The target is the HIRAN domain-containing protein from Desulfosarcina cetonica.

Target sequence: MFQPIQTKLAGVTYDERQEAIRKWGCQDIGYFRLEREPNNPHDPNAVSVWFLNDRLGYLQRPVAERLAPLMDAGRTFDAVFVSRNEWAPYENIGLTIRIVEAQ

Starting binder sequence: VVDLDELIDLSDEELQRLVRALARAAYAVLSSSGSSAAAEAEIYRTVESFAKEFKKMTDSSQRRAIRFLRKLPRRMYKYIIRKLSEALA

The predicted pose of the binder on its target:
Amino acid sequence: MFQPIQTKLAGVTYDERQEAIRKWGCQDIGYFRLEREPNNPHDPNAVSVWFLNDRLGYLQRPVAERLAPLMDAGRTFDAVFVSRNEWAPYENIGLTIRIVEAQ
Amino acid sequence: VVDLDELIDLSDEELQRLVRALARAAYAVLSSSGSSAAAEAEIYRTVESFAKEFKKMTDSSQRRAIRFLRKLPRRMYKYIIRKLSEALA
Repeated sequence: MFQPIQTKLAGVTYDERQEAIRKWGCQDIGYFRLEREPNNPHDPNAVSVWFLNDRLGYLQRPVAERLAPLMDAGRTFDAVFVSRNEWAPYENIGLTIRIVEAQ
Repeated sequence: VVDLDELIDLSDEELQRLVRALARAAYAVLSSSGSSAAAEAEIYRTVESFAKEFKKMTDSSQRRAIRFLRKLPRRMYKYIIRKLSEALA
């Protein structure tokens, strides 16, 4: 059985991803799409996080290492909104999600 | 005639009408024991129409449209978002 994982996104500092998190990273959106990137030149386990056609970021490497083999074996997962980190003005905002296996 | 000054800020009633059309079309596909060609054509047409309107919306209207969609059953919401993503690509 897959035990749910709560994690912050990685790779969120690019301007377009910051804009996407500000627009879509909230409770009202609720769910994000996980997309496998097996050909990512920096990480063969890469898993990106999206809403519509807007990339929000990536799963952190330890989480991606656990999830990628399961996704490649055909298992599906939901990324559920948990929180948005906005502790300081003018700093990059973060996004925390909870990964659960889809039913 | 298309330019940035023509982005449209829709009322809640207008957004709800669009969302109900999407929900109805999605329900027809997801609730049948096998989807029909008519149901598949209807969802395709309805999603394409919604995507055209969505592109014209202000950010505020786009977020409100998604908030209305979010009130639908989870399976239906996720299905519609996937179809909308494809139509916007």

All structures and outcomes described here were computed, and none was measured in an experiment.

The first variant made four mutations in the starting binder: D59P, Q62N, Y77L and K78E. Asp59 and Gln62 had held the target's Lys23, Tyr77 had touched target Ile29 and Tyr31, and Lys78 had formed a salt bridge with target Asp78. The calculation strongly disfavored the variant and found no reliable pose. Proline in a helix and a glutamate facing an aspartate were both plausible causes.

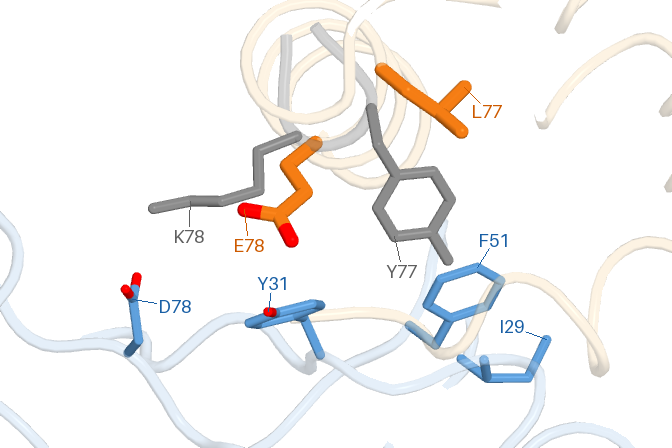
Y77L and K78E overlaid on the earlier pose near target Ile29, Tyr31, Phe51 and Asp78, with old side chains gray, new ones orange and target residues blue. In every panel, a dashed line is a polar contact in that particular model; some don't hold up in repeat predictions, and the text doesn't count them.

R67K and R70N replaced two arginines in the binder's third helix. Arg67 had made a salt bridge with target Asp28, while Arg70 had lain against Asp28 and Tyr31 and hydrogen-bonded to the Ile29 backbone. Predicted affinity increased, and this variant became the reference. Lys67 still touched Asp28, without the salt bridge, and Asn70 bonded to the backbone of both Asp28 and Ile29. A short amide may have suited this target loop, though the two mutations were not tested separately.

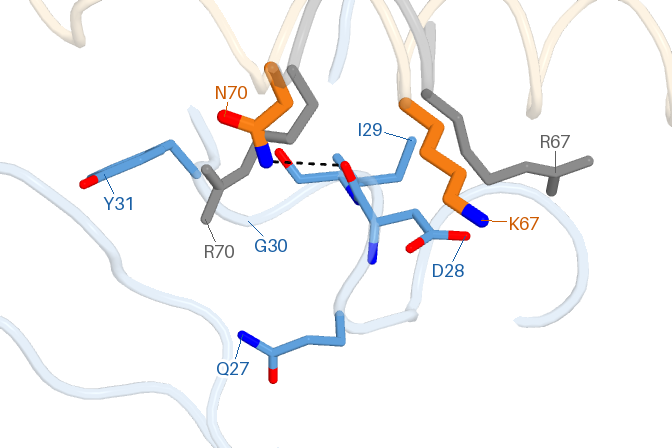
R70N and R67K beside the target loop from Gln27 to Tyr31.

Next came R63Q, I66F, K78P and L84K. In the reference, Arg63 touched target Trp24, Ile66 sat against Ile29 and Phe51, Lys78 paired with Asp78, and Leu84 met Leu52. The combination was predicted to be very damaging, with no dependable binding mode. Crowding at position 66, a helical proline or a charge beside the target's leucine could each have contributed.

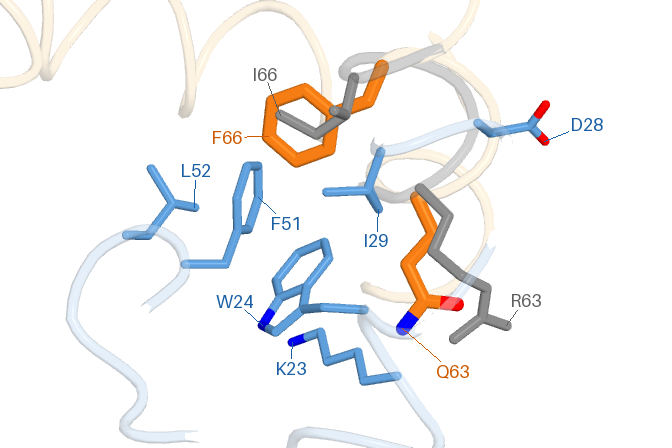
I66F and R63Q superimposed on the earlier pose near target Trp24, Ile29 and Phe51.

N70D and K78Y changed the binder's contacts with the target's loop backbone and Asp78, respectively. By the model, this variant was much less likely to bind. Asp70 bonded to target Gly30 instead of Asp28 and Ile29. Tyr78 reached target Tyr31 and hydrogen-bonded to Asp78, but binder Arg74 lost its hold on Tyr31. Aspartate lacks asparagine's side-chain hydrogen-bond donor and brought negative charge near Asp28, which may explain part of the decline.

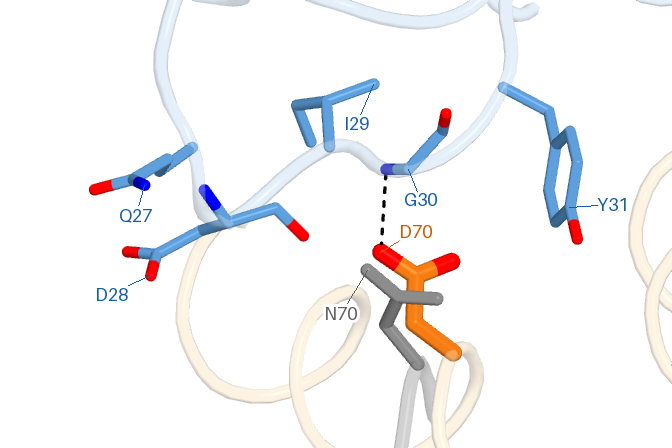
N70D next to target Asp28, Ile29 and Gly30.

Another variant combined R63F, K67L, N70D and A89M. The first three positions had contacted target Trp24, Asp28 and the loop backbone, while Ala89 had only grazed Asn53. Predicted affinity fell sharply, and the model could not place the binder with confidence. Removing a positive charge and adding a negative one probably made a poor match for the acidic Asp28.

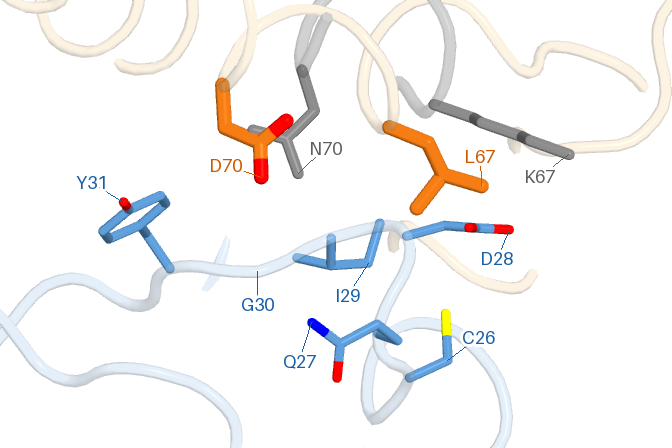
N70D and K67L laid onto the earlier pose along target Cys26 to Tyr31.

A23G, R63V, R74P and Y77S followed. Binder Ala23 had no lasting target contact, Arg63 touched target Trp24, and Arg74 and Tyr77 both lay against Tyr31, with Tyr77 also bonding to the Ile29 backbone. The set was predicted to be tolerated, with no clear gain, so the reference stayed. Pro74 and Ser77 made no stable contacts, but Val63 nestled against target Lys23 and Trp24, and binder Ile66 reached Trp24 too. That added packing may have offset the losses.

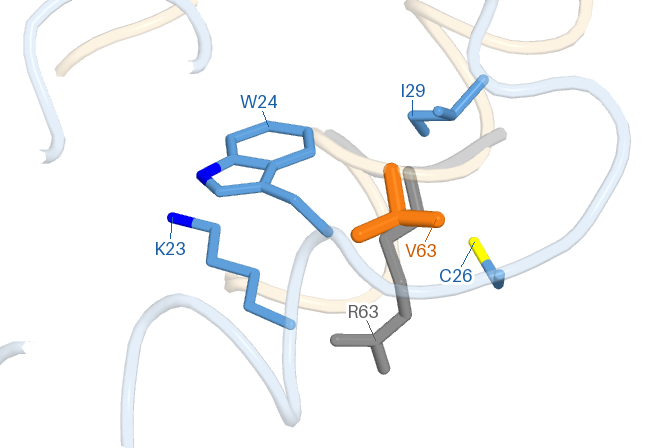
R63V near target Lys23 and Trp24.

The mutations F54E, R63N, N70P and L84I altered both binder residues flanking target Leu52, Phe54 and Leu84, along with the contacts to Trp24 and the loop backbone. They were heavily disfavored by the calculation, which produced no trustworthy complex. Glutamate is a poor partner for leucine, and proline at position 70 would have removed the amide's hydrogen bonds and perhaps bent the helix.

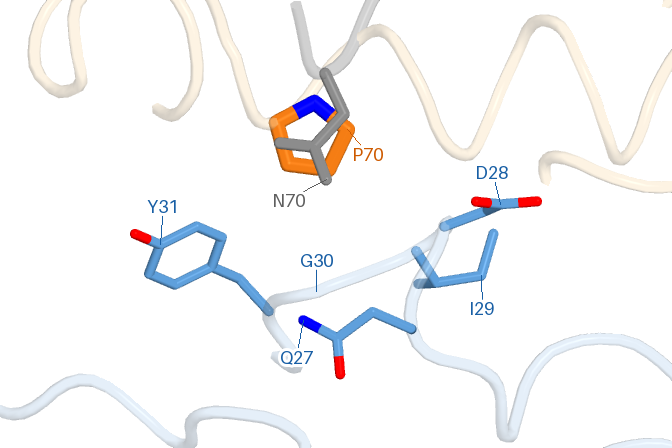
N70P overlaid on the earlier pose by target Asp28, Ile29 and Gly30.

F54K and I66Y replaced two hydrophobic binder residues, one resting on target Leu52 and the other on Ile29 and Phe51. The pair was expected to reduce affinity greatly, and no convincing pose emerged. Lysine put a charge at a nonpolar contact, while tyrosine may have been too bulky for the space isoleucine filled.

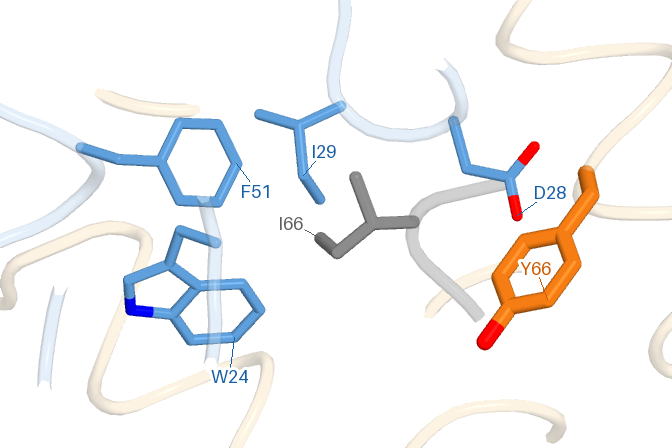
I66Y superimposed on the earlier pose among target Trp24, Ile29 and Phe51.

With I66R and N70W, the binder exchanged its isoleucine against target Ile29 and Phe51 and its asparagine on the loop backbone for much larger residues. Predicted affinity dropped steeply, leaving the binding mode uncertain. A charged arginine probably fitted badly in the hydrophobic patch, although the tryptophan could also have been responsible.

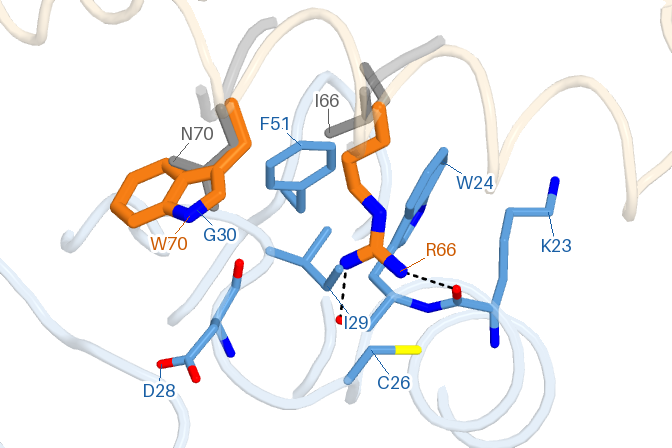
I66R and N70W near target Trp24, Asp28, Ile29 and Phe51.

L10V, K67R, N70R and R74A restored the two original arginines and changed two other positions. Leu10 had no regular target contact, Lys67 and Asn70 met the target's Asp28 loop, and Arg74 hydrogen-bonded to Tyr31. Predicted affinity was essentially unchanged, and the reference was retained. Arg67 regained its salt bridge, Arg70 leaned on Asp28 and Tyr31, and Ala74 still touched Tyr31. The contacts did not explain why the arginines did as well as the reference here.

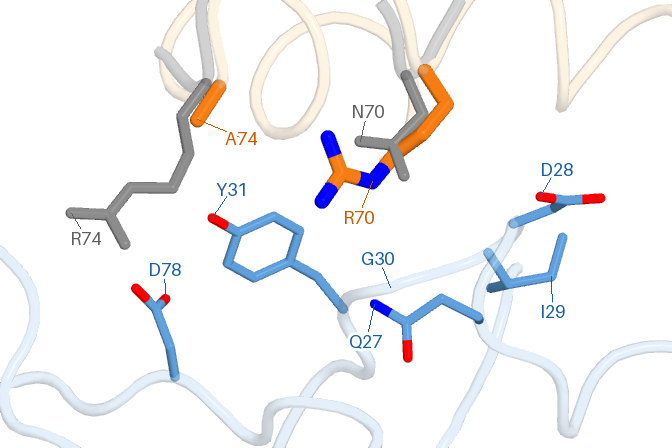
N70R and R74A near target Asp28, Tyr31 and Asp78.

The next variant carried Q62H, I81A, L84Y and A89I. Gln62 had hydrogen-bonded to target Lys23, Ile81 and Leu84 had covered Phe51 and Leu52, and Ala89 had brushed Asn53. The model judged binding far less likely and settled on no firm pose. Shrinking one hydrophobic residue while enlarging its neighbor may have spoiled the fit, as may the change opposite Lys23.

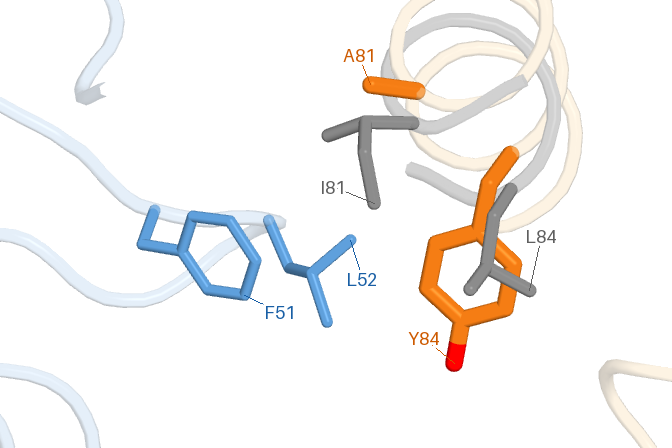
I81A and L84Y laid onto the earlier pose at target Phe51 and Leu52.

R63A and Y77F trimmed the arginine touching target Trp24 and removed the hydroxyl from the tyrosine bonded to the Ile29 backbone. These mutations were predicted to be severely damaging. Ala63 had no consistent target contact, and Phe77 stayed against Tyr31 without the hydrogen bond. Because the Y77S variant had lost that bond too and been tolerated, the missing packing at position 63 was a reasonable suspect, though unproven.

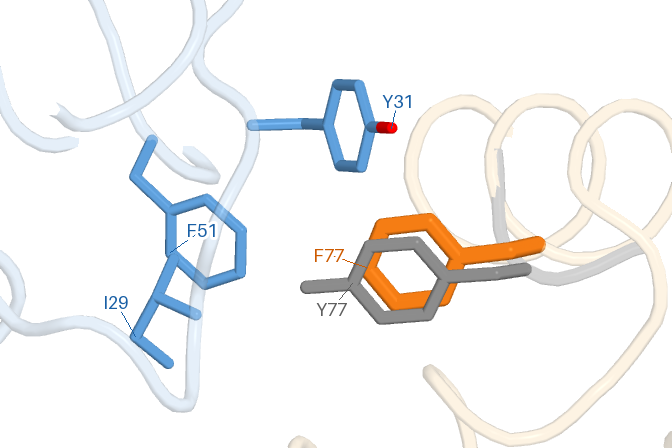
Y77F beside target Ile29, Tyr31 and Phe51.

D59S, R63K, I81L and L84D touched both ends of the interface. Asp59 had formed a salt bridge with target Lys23, while the other three had met Trp24, Phe51 and Leu52, respectively. A large decrease in affinity was predicted. Lys63 shifted to target Lys23 and Leu81 kept the Phe51 contact, but Ser59 and Asp84 hardly reached their partners. Losing both a charge pair and a hydrophobic contact was the likely cost.

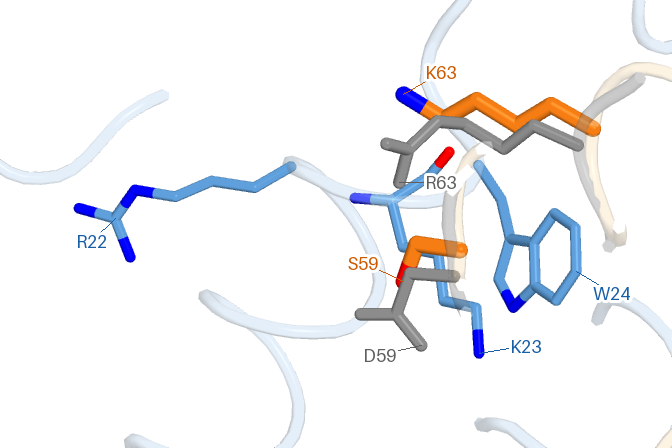
R63K and D59S near target Arg22, Lys23 and Trp24.

E53K, R63V, L69I and S85T came next. Binder Glu53 and Leu69 had no persistent target contacts, Arg63 touched target Trp24, and Ser85 lay against Leu52 and hydrogen-bonded to Asn53. The calculation favored this variant, making it the new reference. Val63 packed against target Lys23 and Trp24, and binder Ile66 again reached Trp24. Thr85 kept the Leu52 contact and the backbone bond to Asn53 but lost a second hydrogen bond, while Lys53 and Ile69 stayed off the target. Closer packing around Trp24 may have helped, but no mutation could be credited alone.

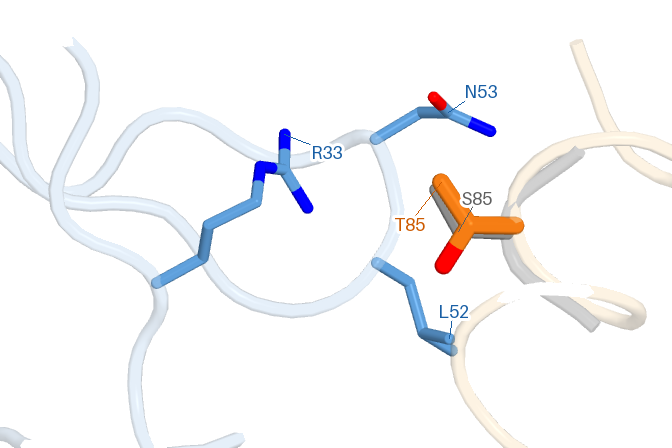
S85T beside target Arg33, Leu52 and Asn53.

N70G and K78W were made in this new reference, where Asn70 bonded to the target's Asp28 backbone and Lys78 touched Tyr31 and paired with Asp78. The exchange was predicted to be roughly neutral and was not kept. Gly70 only skimmed target Gly30, but Trp78 spread across Tyr31, Phe32 and Arg33. Its broad ring may have compensated for the lost polar contacts.

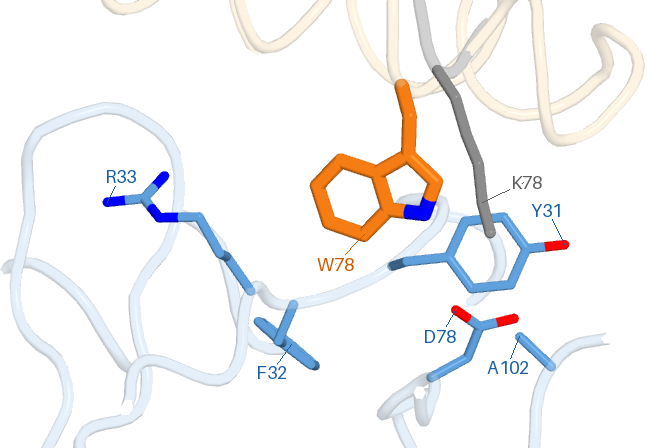
K78W near target Tyr31, Phe32, Arg33 and Asp78.

Q62S, V63A, K67L and L88M altered the binder residues contacting target Lys23, Trp24, Asp28 and Ile29, plus a leucine with only slight contact to Leu52 and Asn53. They were expected to reduce affinity drastically, and no credible pose was found. Shorter side chains at 62 and 63 probably left Lys23 and Trp24 poorly covered, while Leu67 offered Asp28 no complementary charge.

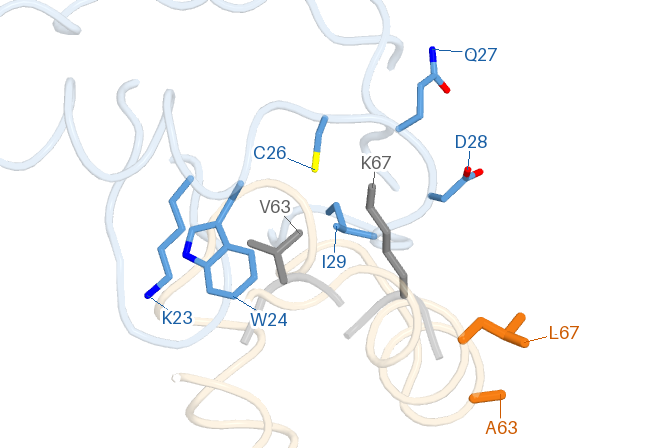
K67L and V63A overlaid on the earlier pose near target Lys23, Trp24, Asp28 and Ile29.

The best design overall carried R67K and R70N together with E53K, R63V, L69I and S85T. It was strongly favored over the starting binder by the calculation, and its interface was modelled with confidence.

Final binder sequence: VVDLDELIDLSDEELQRLVRALARAAYAVLSSSGSSAAAEAEIYRTVESFAKKFKKMTDSSQVRAIKFINKLPRRMYKYIIRKLTEALA

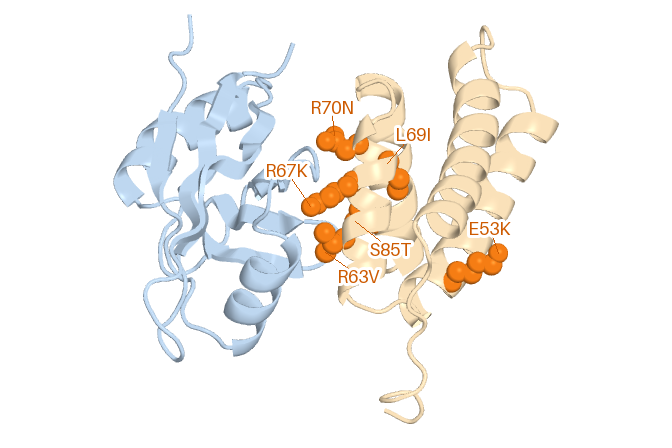
The final complex, with the target pale blue, the binder pale orange and side chains that differ from the start shown as orange spheres.

The predictions favored a binder that covered two hydrophobic patches on this target. Binder Val63 and Ile66 supplied compact, branched side chains for the patch formed by target Trp24, Ile29 and Phe51, while Phe54, Leu84 and Thr85 surrounded target Leu52. Polar partners bordered these patches: Asp59 and Gln62 for target Lys23, a positive residue at 67 near Asp28, and Asn70 for the loop backbone. Binder Arg74, Tyr77 and Lys78 gathered around target Tyr31, with the two basic residues pairing with Asp78. Positions 70, 74, 77 and 78 were more flexible, each accepting a very different residue in some combination.

The calculations argued against charged residues at binder positions 54 and 84, large ones at 66, alanine at 63, leucine at 67, and acidic ones at 70 or 78, close to the target's aspartates. Each of these appeared only alongside other mutations, so they are best treated as likely hazards rather than isolated effects.